The target is shikimate kinase AroL from Fundidesulfovibrio.

Target sequence: MAVSPDKNIYLVGPRACGKTTIGRKLAQALGRPFMDLDEEFVETTGRTIADVVETEGWEGFRELETAVLAAVAETPGNVVATGGGVVLKARNRELLGGGVVVYLQADPDKVVARLMAELMPEQRPALTDLSLEDEVRKTVLEREPYYMAVAQLVAPDAPLEELTARLTQELTNWQE

Starting nanobody, numbered sequentially along the chain: EVQLVESGGGLVQAGGSLRLSCVASGITLSRFRIAWYRQPPGNERDWVATILNHHTFYADSVKGRFTVSRDNAKNTLYLQMNSLEPEDTATYYCWDKDYKIWGQGTLVTVSS

Structure prediction before any mutation:
């Protein structure tokens, strides 16, 4: 059975795991609207995430993120790409549990490689910054229990087209 | 066709109040996902407030002075504006997030 049209499908996972790109493709394949929670945050609050963090800290951002997520949870039928840290608050995990949660696992080494590829080529260090790599790995590992706690479908890291096709099949043949 | 029509604007002295209306026509809104924006003369549109069903969000500049409410039976969103200041002078627009449409706007002028 396909996922109920009354439920949102949430994509969770670390930064650079492809939530937005896969989310848009998945939404199209499922005939559902797509929503990016970070974009929704900006549209709803009129503020960038950077501005909120700078002026009110991460705690202030997380409070607003919870409020926006609560409103999104009342708007059913979407595929929703979430921020990498959305799972850190218990209230957010409760809200996500009202839908179908897909954890897009990311190999920490691949996350580091993707982030390093975003740097300008002439600014790439000849040696990788091991402190940066270690921080990315630490963050992925620290958040893993939270991603696993909310996930009903865990998708191992794979090329985007292959992953999208498998998720589409899984969510079309969903068993509650 | 979905249309949004704002009304209730006008001239008011600083410290005064106005209530703006945003009426949806062409459909019955089952969920309100609507934002108020304002465009001061010669400037870009600035976000004022958003309603997502029953959740409301306000720009810092209007918190405590402006209140959004809805009337489902009239298919109408309200913006109650109290303690108006000259810097609140703008054309006010509502924007529906689902249909991605703007209203025509209603002018509010706050004199000192």
């Amino acid at each position: 059975m396909a996922v109920s049209p009354d439920k949102n499908i949430y994509l969770v996972g670390p930064r650079a795991c492809g939530k937005t790109t896969i989310g848009r493709k998945l939404a199209q394949a499922l005939g559902r609207p797509f929503m990016d929670l970070d974009e929704e945050f900006v549209e709803t609050t009129g503020r960038t995430i950077a501005d909120v963090v700078e002026t009110e800290g991460w705690e202030g951002f997380r409070e607003l993120e919870t409020a926006v997520l609560a409103a999104v949870a009342e708007t059913p039928g979407n595929v929703v790409a979430t921020g990498g840290g959305v799972v850190l608050k218990a209230r957010n995990r409760e809200l996500l549990g009202g839908g179908v949660v897909v954890y897009l696992q990311a190999d920490p080494d691949k996350v580091v490689a993707r982030l390093m590829a975003e740097l300008m080529p002439e600014q790439r260090p000849a040696l990788t910054d091991l402190s940066l790599e270690d921080e990315v790995r630490k963050t992925v590992l620290e958040r893993e229990p939270y991603y696993m706690a909310v996930a009903q479908l865990v998708a191992p890291d794979a090329p985007l087209e292959e992953l999208t096709a498998r998720l589409t099949q899984e969510l079309t043949n969903w068993q509650e | 066709e979905v249309q949004l029509v704002e009304s209730g604007g006008g001239l008011v002295q600083a410290g005064g109040s106005l209530r703006l209306s945003c009426v949806a026509s062409g459909i019955t809104l089952s969920r309100f996902r609507i934002a108020w924006y304002r465009q001061p003369p010669g400037n870009e549109r600035d976000w004022v407030a958003t309603i997502l069903n029953h959740h409301t969000f306000y720009a810092d500049s209007v918190k405590g002075r402006f209140t959004v409410s809805r009337d489902n039976a009239k298919n109408t969103l309200y913006l109650q504006m109290n303690s108006l200041e000259p810097e609140d002078t703008a054309t006010y627009y509502c924007w529906d997030k689902d249909y991605k449409i703007w209203g025509q706007g209603t002018l509010v002028t706050v004199s000192s």

All structures and binding effects described here come from computation rather than measurement.

## Trial 1: F57H

The starting nanobody is the first reference, the design to beat. F57H changes a CDR2 residue whose contacts are unknown, since this design has no reliable placement on the target. Binding-wise, the F57H variant is predicted to be impaired. It also lacks a dependable pose, so contacts cannot explain the loss, and F57 stays.

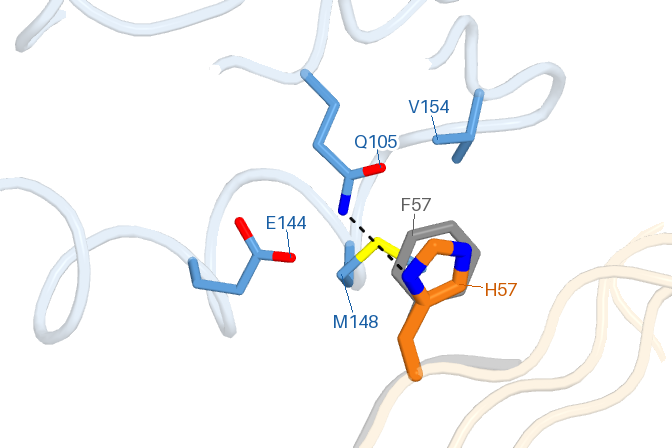
F57H near target Q105, E144, M148 and V154, with the old binder laid onto the new pose, the old side chain gray, the new one orange and target residues blue. Throughout, dashed lines are the polar contacts of just the one model drawn; the text counts only contacts that most of the models share.

## Trial 2: L52F

L52F puts an aromatic ring in place of a CDR2 leucine that likewise has no assignable contacts. Placed in the reference, it shifts predicted binding strongly in the favorable direction. The nanobody now adopts a defined pose, with F52 resting against target E40, A71 and V72. The broad, rigid ring probably fills this patch more completely than leucine can. The variant becomes the reference.

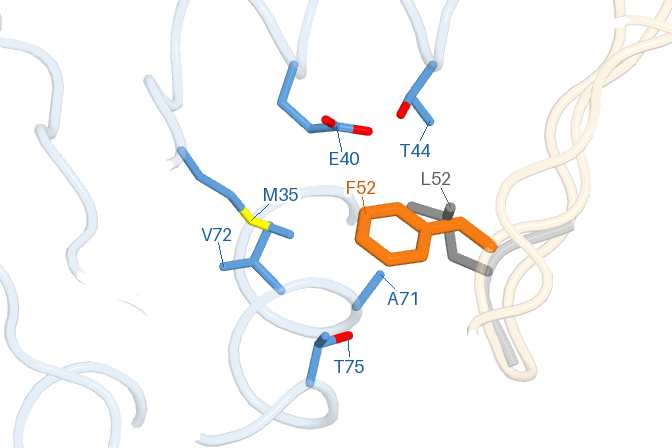
L52F among target M35, E40, T44, A71, V72 and T75.

## Trial 3: N53Y

N53Y replaces a CDR2 asparagine that hydrogen-bonds to target T75 and the backbone of target A71. The binding outlook is likely negative. Y53 lies against target E74, and binder R33 gains a salt bridge to target E43, but the asparagine's hydrogen bonds are gone. The new contacts apparently do not repay that loss, and N53 is kept.

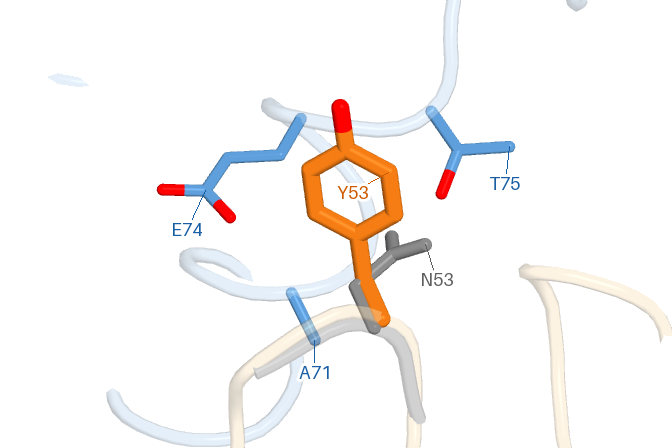
N53Y beside target A71, E74 and T75.

## Trial 4: F52R

F52R exchanges the ring that contacts target E40, A71 and V72 for a flexible, positively charged side chain. In binding terms, the variant is predicted to be severely impaired. No reliable pose remains. Although arginine could in principle pair with target E40, its charge probably suits the nonpolar alanine and valine poorly. The reference keeps F52.

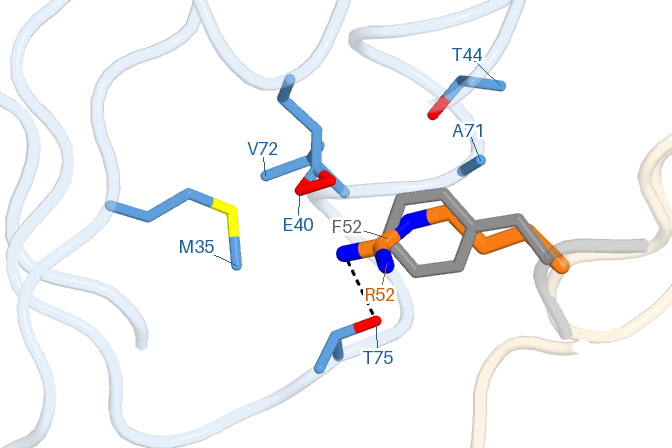
F52R with target M35, E40, T44, A71, V72 and T75.

## Trial 5: F57L

F57L shrinks a side chain that, in the current reference, nestles against target T44, A67 and V68. The change shifts computed binding sharply for the worse. The nanobody can no longer be placed with confidence, suggesting that hydrophobic character is insufficient here without the ring's size and flat shape. F57 is retained.

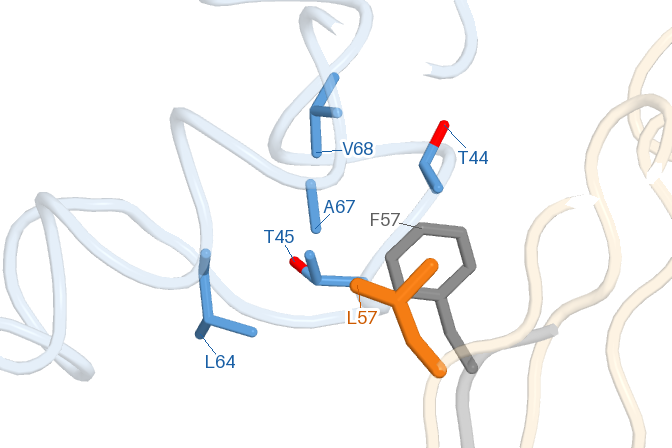
F57L next to target T44, T45, L64, A67 and V68.

## Trial 6: R31L/F52N/N53I

R31L/F52N/N53I alters CDR1 and CDR2 together. Binder R31 only grazes target T75, P76 and N78, while F52 covers target E40, A71 and V72, and N53 hydrogen-bonds to target A71 and T75. The predicted binding outlook is strongly negative. The variant has no trustworthy pose. Losing both the ring and the neighboring hydrogen bonds is a plausible cause, but the effects cannot be separated. None of the changes is kept.

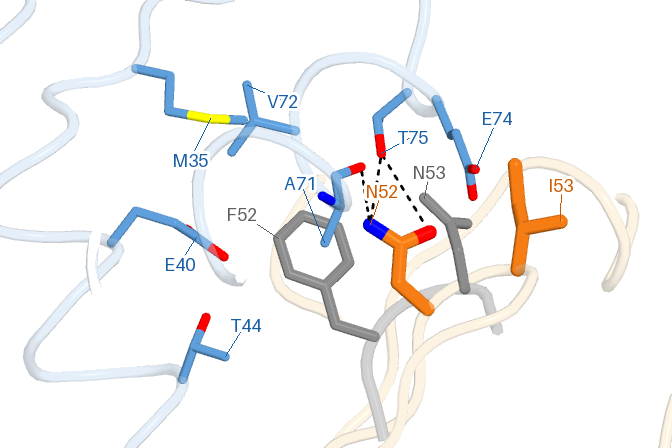
F52N and N53I amid target M35, E40, T44, A71, V72, E74 and T75.

## Trial 7: F52Q/F57L/K97I

F52Q/F57L/K97I removes the rings lying on target A71 and V72 and on target A67 and V68, along with a CDR3 lysine that forms a salt bridge to target E43. Binding is expected to be greatly impaired. The model offers no settled pose. F57L was already very damaging alone, so this result says little about the other changes. The reference stands.

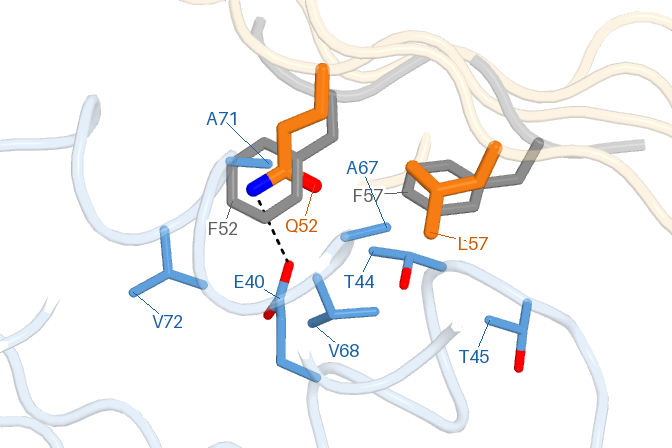
F52Q and F57L with target E40, T44, A67, V68, A71 and V72.

## Trial 8: H55N

H55N changes a CDR2 histidine that leans on target A70 and A71 and hydrogen-bonds to target E74. Introduced into the reference, it shifts modelled binding unfavorably. N55 keeps only the contact with target A71. The smaller amide seems unable to combine packing and hydrogen bonding as the histidine ring does, so H55 stays.

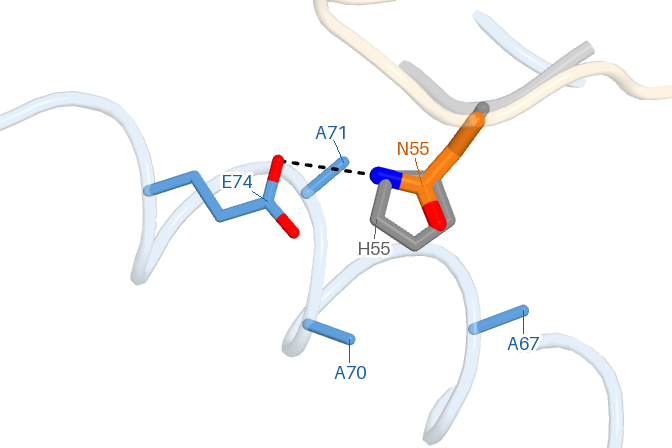
H55N alongside target A67, A70, A71 and E74.

## Trial 9: F57Y

F57Y adds a hydroxyl to the ring that meets target T44, A67 and V68. The computed outlook for binding is very poor. No dependable pose is found. The hydroxyl may crowd the patch or be buried without a hydrogen-bond partner, a reminder that even a conservative change can be costly. The reference keeps phenylalanine.

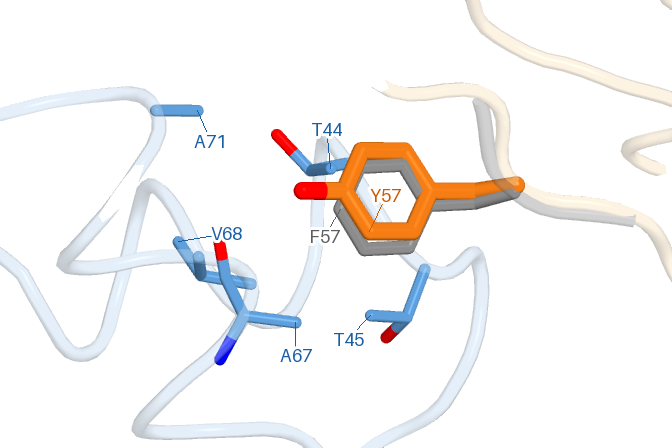
F57Y, with the variant laid onto the earlier design's pose, near target T44, T45, A67, V68 and A71.

## Trial 10: F52L/H55R/K97R

F52L/H55R/K97R restores the starting leucine where the ring touches target E40, A71 and V72. It also puts arginine in place of binder H55, which contacts target A70, A71 and E74, and binder K97, which pairs with target E43. Binding-wise, the variant is predicted to be heavily impaired. Its placement becomes uncertain. Undoing L52F could be explanation enough, leaving the arginines' effects unknown. All three changes are dropped.

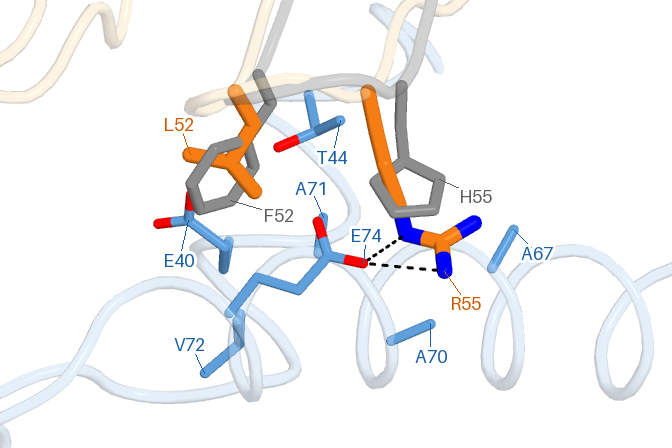
F52L and H55R among target E40, T44, A67, A70, A71, V72 and E74.

## Trial 11: H54D

H54D places a negative charge at a CDR2 position that only brushes target E74. In the reference, it leaves predicted binding about where it was. D54 sits near the like charge of target E74 without evident cost, perhaps because water screens the repulsion and the histidine was contributing little. With no clear gain, H54 remains in the reference.

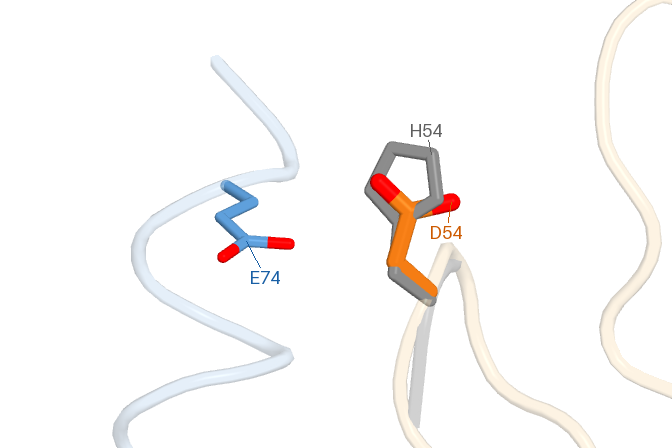
H54D beside target E74.

## Trial 12: T50Y

T50Y enlarges a CDR2 threonine that sits against target T44 and hydrogen-bonds to its backbone. The binding outlook is likely very negative. The variant lacks a reliable pose. A short side chain bonded to the target's backbone implies a close approach, which probably leaves no room for tyrosine. T50 is kept.

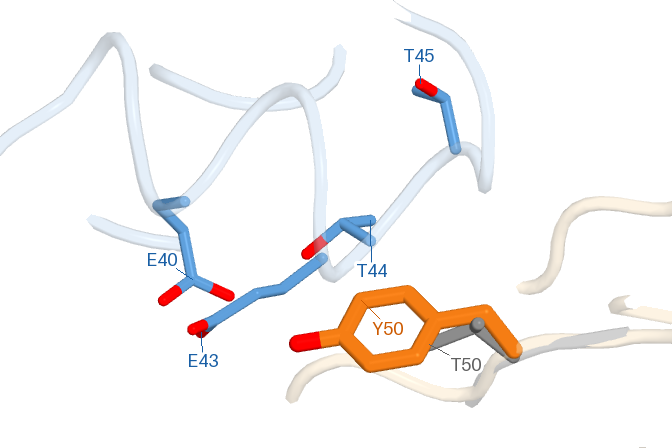
T50Y, with the variant superimposed on the earlier design's pose, near target E40, E43, T44 and T45.

## Trial 13: N53D

N53D turns the amide that bonds to target T75 and the backbone of target A71 into a carboxylate of similar shape. Predicted binding is severely impaired, and the pose is no longer well defined. Charged aspartate cannot donate a hydrogen bond from its side chain as asparagine can, and it would lie near target E74. Either effect might explain the loss. The reference retains N53.

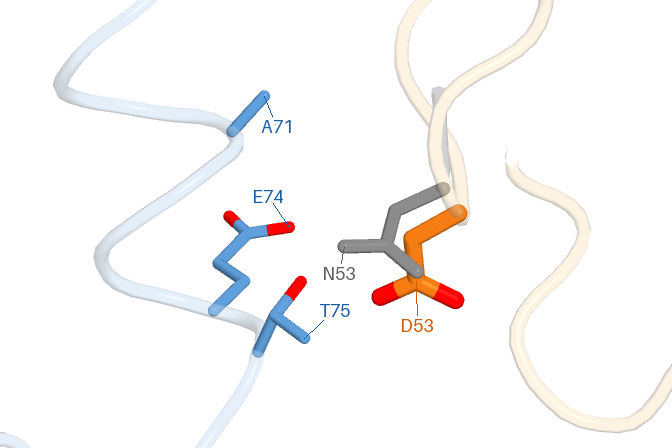
N53D with target A71, E74 and T75.

## Trial 14: T50Q

T50Q substitutes a longer polar side chain for the threonine that touches target T44 and bonds to its backbone. Placed in the reference, it brings a large unfavorable shift in computed binding. No convincing pose emerges. Glutamine can form hydrogen bonds, so this result and T50Y together suggest that the position needs a short reach. T50 stays.

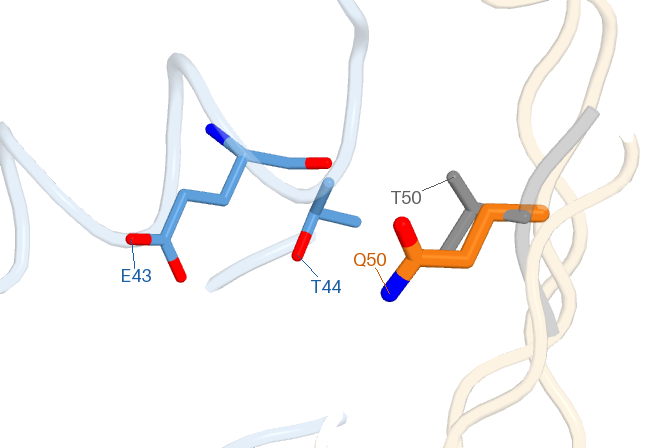
T50Q next to target E43 and T44.

## Trial 15: R31Y

R31Y replaces the CDR1 arginine that makes only glancing contact with target T75, P76 and N78. The binding outlook is likely positive. Y31 settles against target T75, where a rigid ring probably offers a steadier packing surface than flexible arginine. The change joins L52F in the new reference.

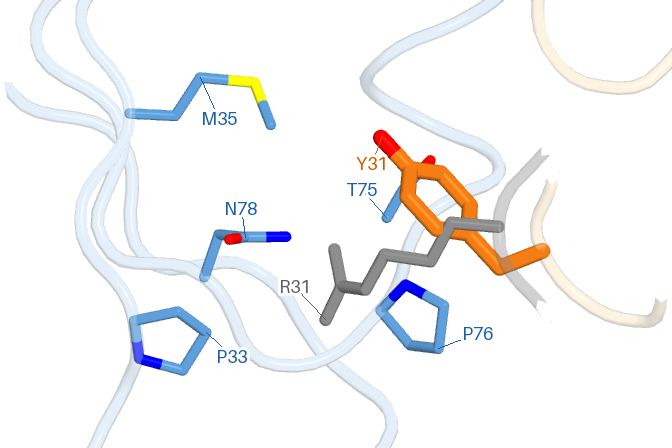
R31Y near target P33, M35, T75, P76 and N78.

## Trial 16: F32D

F32D swaps a ring for a small acid at a CDR1 position with no consistent target contact. As to binding, the variant is predicted to be essentially unchanged. D32 makes no lasting contact either, which probably explains why so drastic a change matters so little. It is not carried forward.

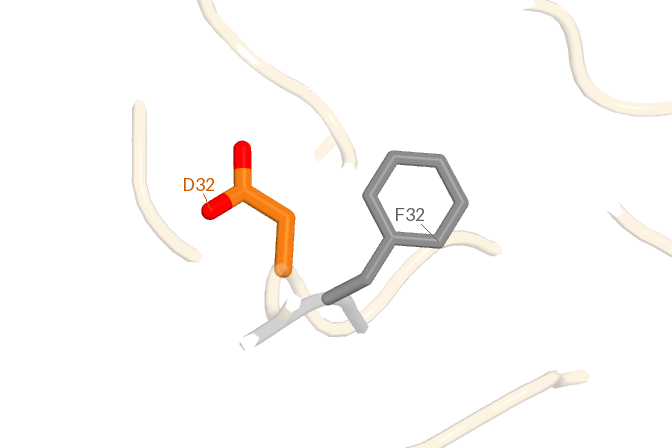
F32D, with no target residue close enough to be drawn.

## Trial 17: R33K/H54S/K97S

R33K/H54S/K97S makes a change in each CDR. In the current reference, R33 forms a salt bridge to target E40, H54 now hydrogen-bonds to target E74, and K97 pairs with target E40 and E43 while lying against the latter. Together, the changes shift predicted binding favorably.

Binder K33 rests on target E40 and forms salt bridges to both E40 and E43, while binder S97 scarcely reaches E43. Binder S54 hydrogen-bonds to target E74 through backbone and side chain, and binder N53 gains packing against the same glutamate. K33 may take over the charge pairing of K97 while serine lets CDR2 fit more closely, but no single change can be credited. The variant becomes the reference.

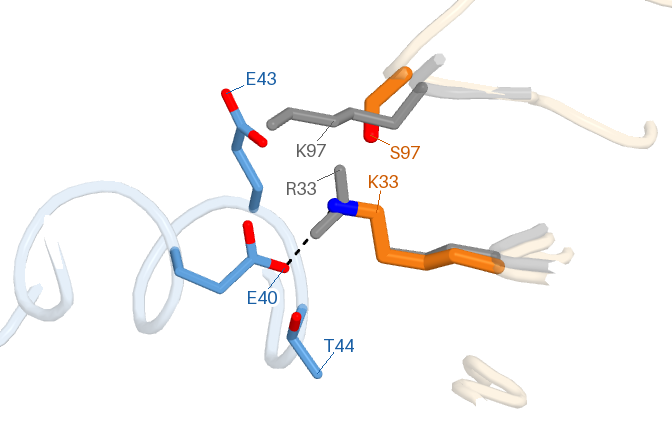
R33K and K97S with target E40, E43 and T44.

## The final design

The best design carries R31Y/R33K/L52F/H54S/K97S. It has a confidently modelled interface and is predicted to bind far better than the starting nanobody.

Final sequence: EVQLVESGGGLVQAGGSLRLSCVASGITLSYFKIAWYRQPPGNERDWVATIFNSHTFYADSVKGRFTVSRDNAKNTLYLQMNSLEPEDTATYYCWDSDYKIWGQGTLVTVSS

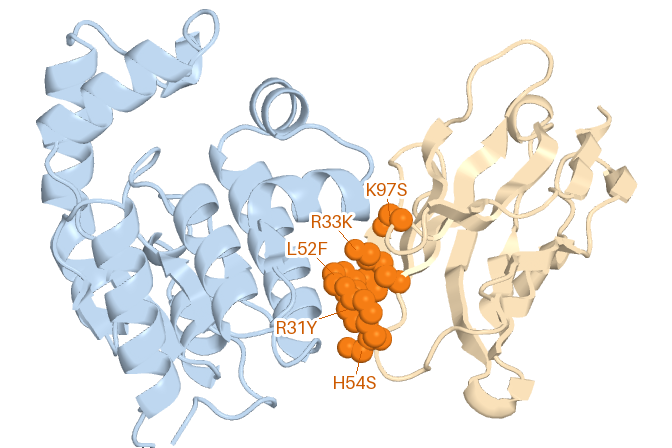
The whole final complex, with the target pale blue, the binder pale orange and the side chains that differ from the start as orange spheres.

## What this target wants from a binder

The predictions favor a binder whose CDR2 lays two phenylalanines on a mostly helical surface: F52 on target E40, T44, A71 and V72, and F57 on target T44, A67 and V68. Polar residues of the right size complete the loop. Compact T50 bonds to the backbone of target T44, the neutral amide of N53 bonds to target A71 and T75, and the ring of H55 spans target A70, A71 and E74.

Around this core, the predictions favor tyrosine at binder position 31, which in the final model touches target M35 and T75. They also favor K33 facing target E40 and E43, S54 facing target E74, and S97, though only as a set. Framework W47 lies on target T45 and G46, while binder D60 and D98 sit near the like charges of target E56 and E43, respectively; these positions remain untested.

The changes to avoid, by the same predictions, are leucine or arginine at binder position 52, histidine, leucine or even tyrosine at 57, long or bulky side chains at 50, aspartate or tyrosine at 53, and asparagine at 55. Positions 32 and 54 appear more forgiving, each accepting aspartate with little change in computed binding.